Client: The target is a putative pterin-4-alpha-carbinolamine dehydratase.

Target sequence: MKTLTEEQIKERLEKLEYWDLEEGFLVTSLDFKDFADAFAMMTRIAFEAEALQHHPEWSNVYNNLTIRLNTHDADGITEKDFKLATRIEEIIKG

Starting minibinder: RHIKFDPDDPDYEERLERLMTEGAREFIEMGLTPEEVMKHMPSNMSEEDYETALQMLKEAYAALQ

Consultant: Every structure and outcome here reflects a computed view of the interface, not a lab measurement.

Client: Suppose the binder carries S43D. Does it become a poorer binder?

Consultant: No, it is predicted to be about as good as before. Neither serine nor aspartate at this loop position keeps a steady contact with the target. The starting design remains the parent.

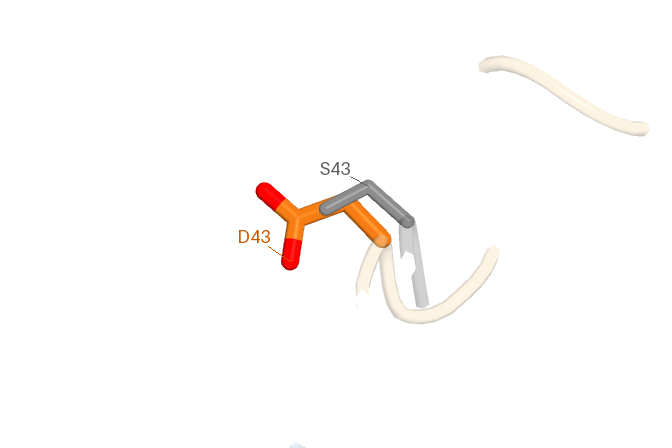
S43D, with no target residue near enough to draw; close-ups show the old side chain in gray, the new in orange and target residues in blue. These views use one predicted model apiece and draw its polar contacts as dashes; the discussion ignores those that don't recur across predictions.

Client: Is the A53Y variant worth synthesizing for tighter binding?

Consultant: No, it is predicted to bind far worse. Ala53, in the binder's third helix, rests against target Phe35 and Phe39. Tyrosine meets both and adds a hydrogen bond to target Asn60, but binder Thr52 loses Phe35 and binder Leu57 loses Phe39. The large ring probably crowds its neighbors off the surface.

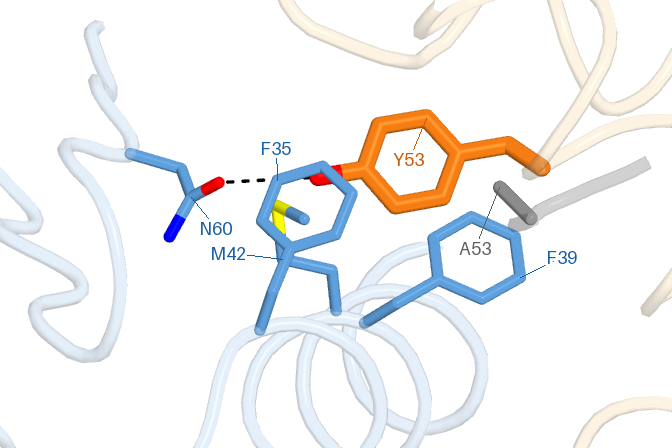
A53Y with target Phe35, Phe39, Met42 and Asn60.

Client: Tighter or looser binding after A53G?

Consultant: Tighter, by prediction, and this variant becomes the parent. Glycine only grazes target Phe35 and Phe39, while binder Pro42 gains contact with target Asn60. Removing the methyl group may let the helix and nearby loop settle more comfortably around those rings.

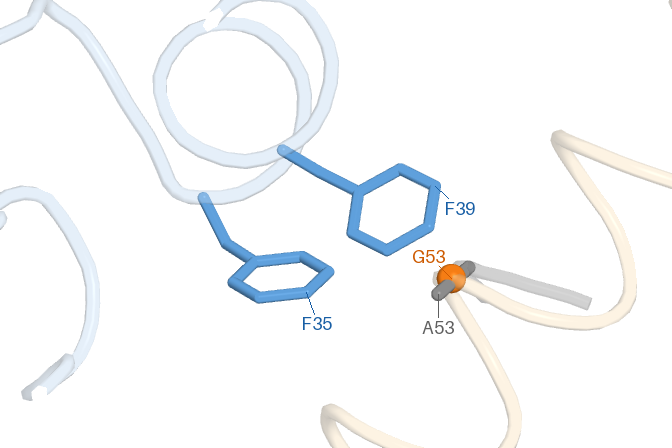
A53G beside target Phe35 and Phe39.

Client: Would G23T/M41N make it a poorer binder?

Consultant: Yes, a far poorer one in the prediction. In the binder's first helix, Thr23 presses on target Thr43 and Arg44, which glycine hardly reaches. The binder's loop residue Met41 covers target Phe39, Met42 and Thr43, whereas asparagine keeps only Met42. Crowding by threonine or the loss of nonpolar cover could be responsible, but the edits come together, so neither can be singled out.

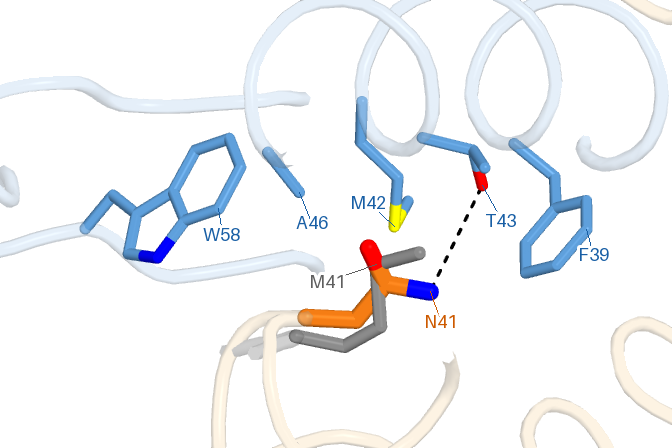
M41N with target Phe39, Met42, Thr43, Ala46 and Trp58.

Client: Is R1K/M45I worth making?

Consultant: Likely so: predicted binding improves, and both edits join the parent. At the binder's tip, Arg1 only brushes target Ser29 in the previous parent. Lys1 forms a salt bridge with target Asp20, lies against Tyr18 and hydrogen bonds to the backbones of Glu17 and Ser29, though arginine does much the same in the starting design. In the binder's loop, Ile45 keeps methionine's contact with target Met42 and trades Phe35 for Asn60. Either edit could supply the gain.

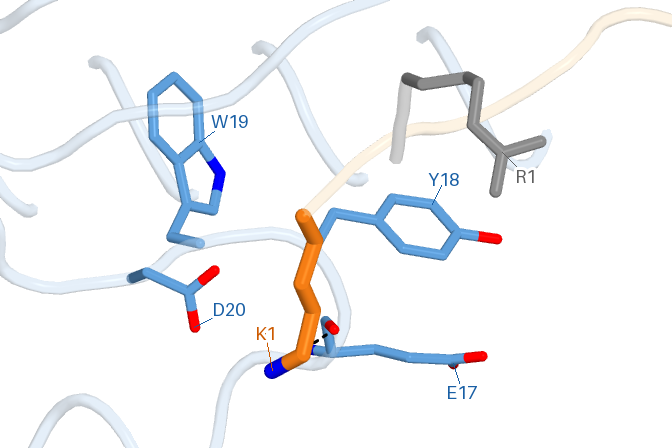
R1K, with the old binder laid onto the new pose, near target Glu17, Tyr18, Trp19 and Asp20.

Client: Tighter or looser with E13Y/E22D?

Consultant: Neither, as modelled, so the parent stays. Both edits lie in the binder's first helix. Tyr13 leans on target Lys33 where glutamate forms a salt bridge, and the shorter Asp22 scarcely reaches target Arg44, the partner of binder Glu22. These charge pairs seem dispensable, unless the new packing offsets their loss.

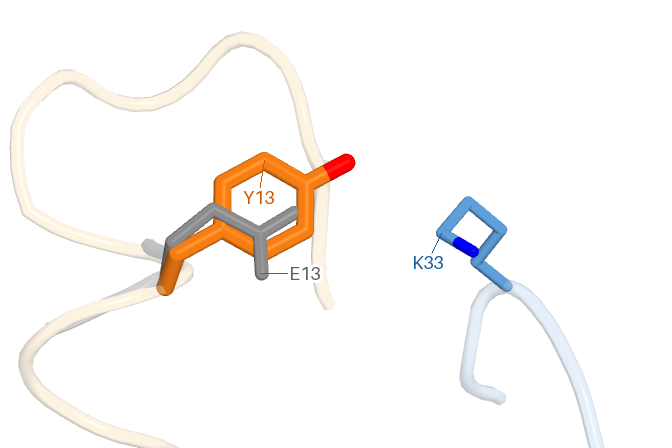
E13Y next to target Lys33.

Client: Suppose I3Y is present. Does binding suffer?

Consultant: No, it is expected to hold about level. Like isoleucine, tyrosine in the binder's strand touches target Tyr18 and Leu30 and pairs its backbone with Ser29 and Asp31. It also reaches target Ile92, but binder Phe5 loses Leu30, so the ring may merely redistribute the packing. The parent keeps Ile3.

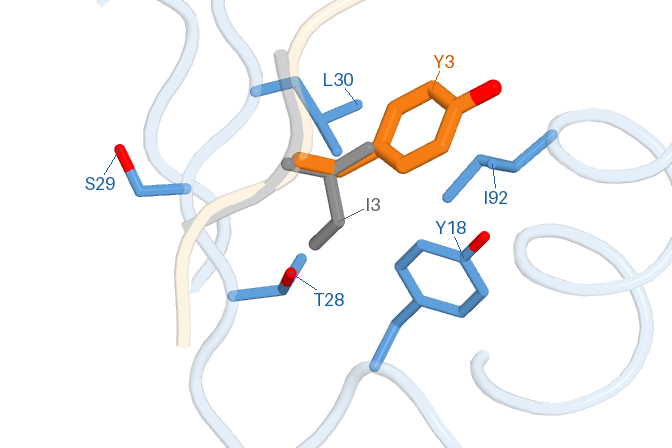
I3Y among target Tyr18, Thr28, Ser29, Leu30 and Ile92.

Client: Does F5I merit synthesis if I want a tighter binder?

Consultant: Probably not; predicted binding looks unchanged. Phe5, just past the binder's strand, nestles among target Leu30, Phe32, Met41 and Ile92. Of those, isoleucine retains only Phe32, while preserving the backbone hydrogen bond to target Asp31. Filling this hydrophobic patch appears to matter less than its contacts suggest.

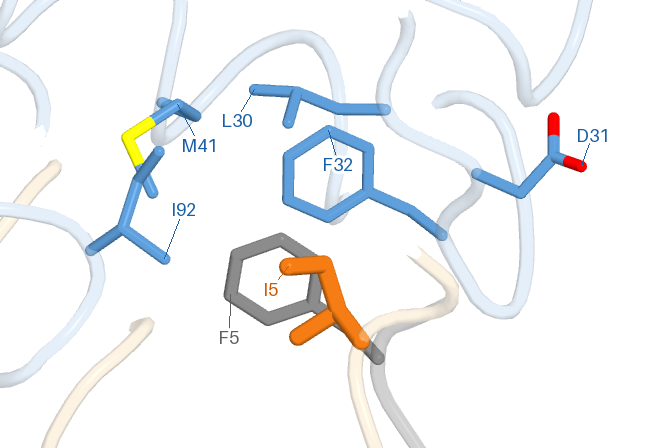
F5I with target Leu30, Asp31, Phe32, Met41 and Ile92.

Client: Does G53M tighten or loosen binding?

Consultant: It loosens predicted binding greatly. Methionine lies against target Phe35, Phe39 and Met42, where glycine makes almost no contact. Meanwhile binder Met41 loses target Thr43 and Ala46, and binder Pro42 loses target Asn60. As with tyrosine, bulk here seems to displace neighboring binder residues, even when its chemistry suits the nonpolar surface.

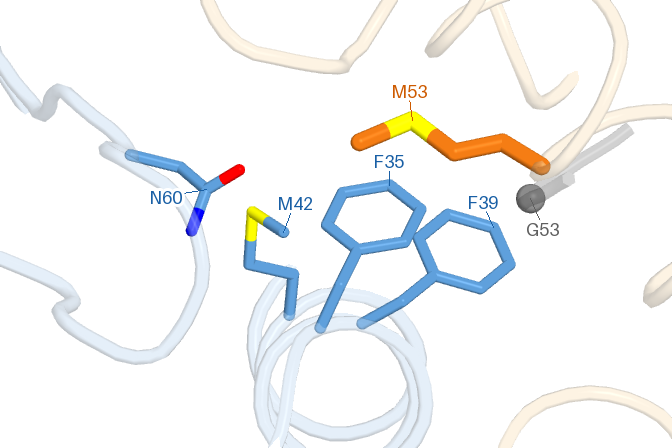
G53M with target Phe35, Phe39, Met42 and Asn60.

Client: Would the binder be poorer with N44T?

Consultant: No, it is computed to be about as good, and the parent stays. Both residues in this binder loop touch target Ser59 and hydrogen bond to the backbone of Asn60. One small polar side chain apparently stands in for the other.

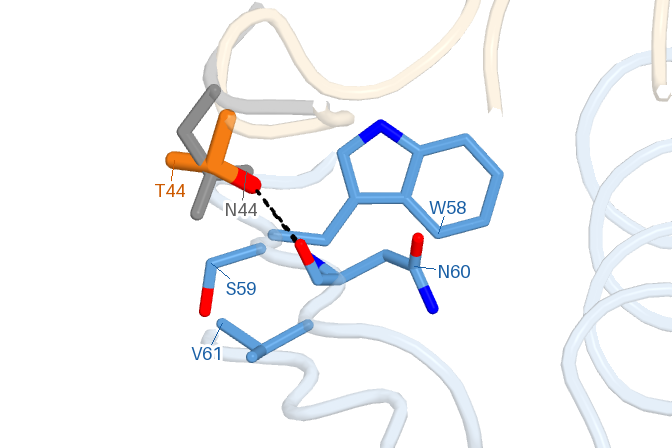
N44T beside target Trp58, Ser59, Asn60 and Val61.

Client: Is the combination R15G/N44T worth synthesizing?

Consultant: Probably not; expected affinity is about the same. Binder Thr44 again preserves the loop's contacts. Glycine in the first helix removes the hydrogen bond from binder Arg15 to the backbone of target Ile92, and binder Leu19 shifts from target Ala40 to Ile91. Neither edit is carried forward.

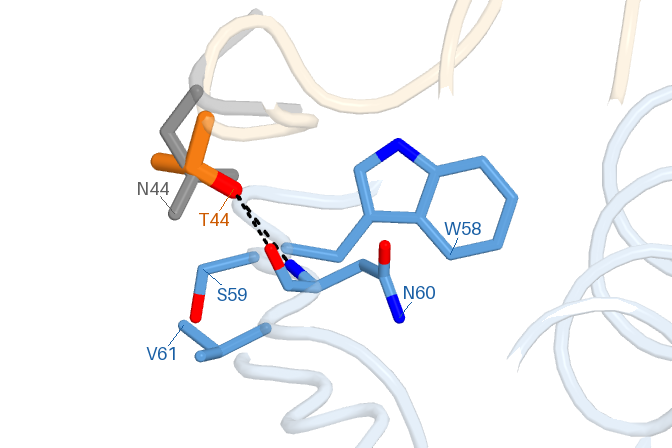
N44T in the paired variant, with target Trp58, Ser59, Asn60 and Val61.

Client: Tighter or looser after F5E?

Consultant: Neither, as modelled. Glutamate keeps the backbone hydrogen bond to target Asp31 and contact with Phe32, but gives up the ring's contacts with Leu30, Met41 and Ile92. Since aromatic, branched and charged residues fare alike, the backbone pairing may be what counts here. The parent keeps Phe5.

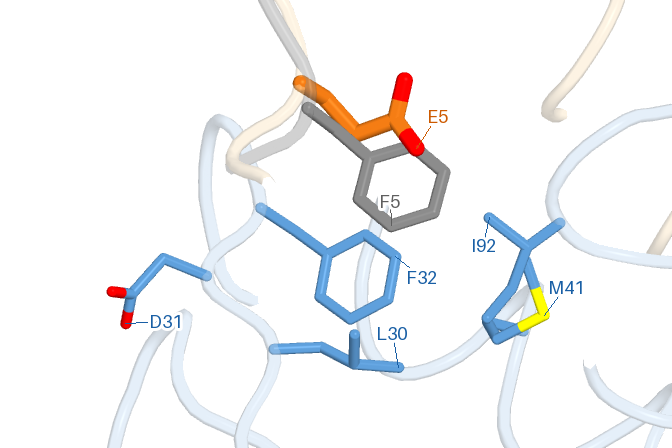
F5E with target Leu30, Asp31, Phe32, Met41 and Ile92.

Client: Suppose it carries K4N/M20I. Is it a poorer binder?

Consultant: No, the prediction is about level, and neither edit is kept. In the binder's strand, lysine and asparagine both just skim target Asp31. In its first helix, Ile20 covers target Phe39, Ala40 and Thr43 as methionine does, so either hydrophobic shape seems to serve.

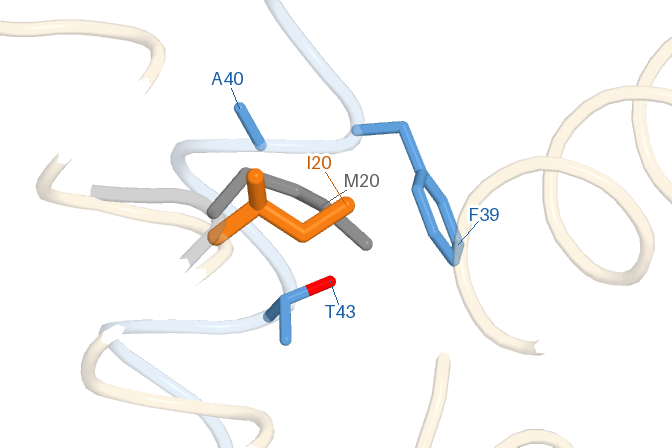
M20I against target Phe39, Ala40 and Thr43.

Client: Is R15G on its own worth making?

Consultant: Probably not, as predicted binding is about the same. The hydrogen bond to the backbone of target Ile92 disappears again, now without a second edit that might mask a cost. That suggests it contributes little, perhaps because water can satisfy the same groups. Binder Leu19 once more moves from target Ala40 to Ile91, an adjustment the interface seems to absorb. Arg15 stays in the parent.

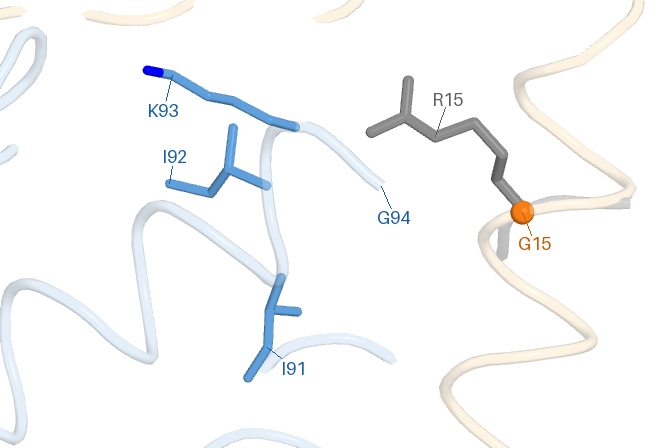
R15G near target Ile91, Ile92, Lys93 and Gly94.

Client: Which way does binding go with P42N?

Consultant: It is predicted to be far looser. Pro42, in the binder's loop, fits against target Met42, Trp58, Ser59 and Asn60. Asparagine only grazes Trp58, and binder Asn44 loses its hold on target Ser59 and Asn60. Proline probably supplies both a compact nonpolar surface and a rigid backbone that positions the loop.

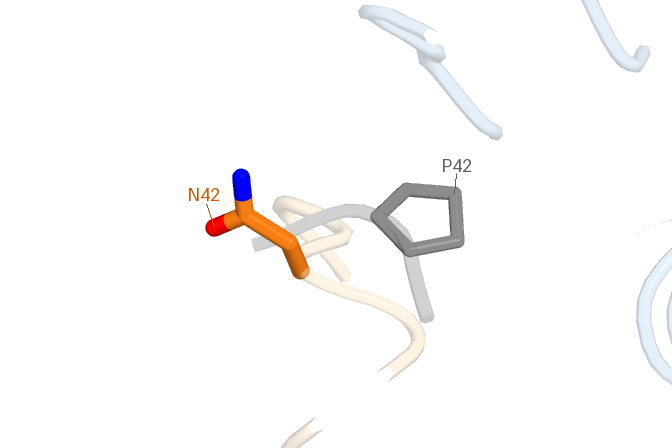
P42N, with the old binder laid onto the new pose and no target residue near enough to draw.

Client: Would L16M leave it a poorer binder?

Consultant: No, a better one by prediction, and the edit is kept. In the parent's first helix, Leu16 touches target Asp37; methionine keeps that contact and also reaches Phe32. Its longer, flexible side chain may fit the aromatic ring better, although leucine also reaches it in the starting design.

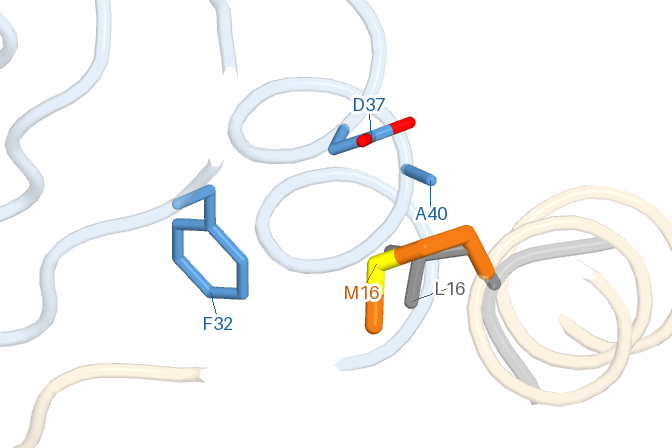
L16M with target Phe32, Asp37 and Ala40.

Client: Which design is best overall?

Consultant: The one carrying R1K/L16M/M45I/A53G. It is predicted to bind far better than the start, with a confidently modelled interface.

Its sequence: KHIKFDPDDPDYEERMERLMTEGAREFIEMGLTPEEVMKHMPSNISEEDYETGLQMLKEAYAALQ

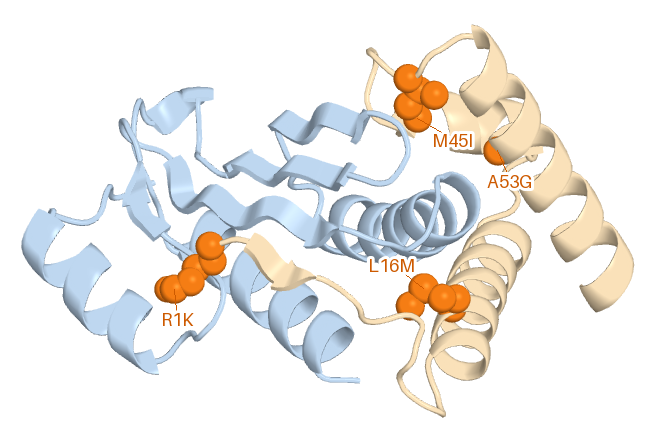
The final complex, with the target pale blue, the binder pale orange and side chains that differ from the start as orange spheres.

Client: What does this target want from a binder?

Consultant: The predictions favor nonpolar cover for the target surface around Phe35, Phe39 and Met42, without crowding. On the binder, that means glycine at 53 and proline at 42, with Met41 and Ile45 alongside, though the evidence for those last two comes from paired edits. They also favor methionine at binder position 16, against target Phe32.

The binder's opening residues pair their backbone with target Ser29 and Asp31, and tolerate different side chains at 3, 4 and 5. Lysine suits binder position 1, near target Asp20, although its benefit is not isolated. The polar contacts of binder Glu13, Arg15 and Glu22 appear less important.

The predictions argue against bulk at binder position 53, asparagine in place of Pro42, and the G23T/M41N pair. An added contact is a poor bargain when it costs neighboring residues theirs.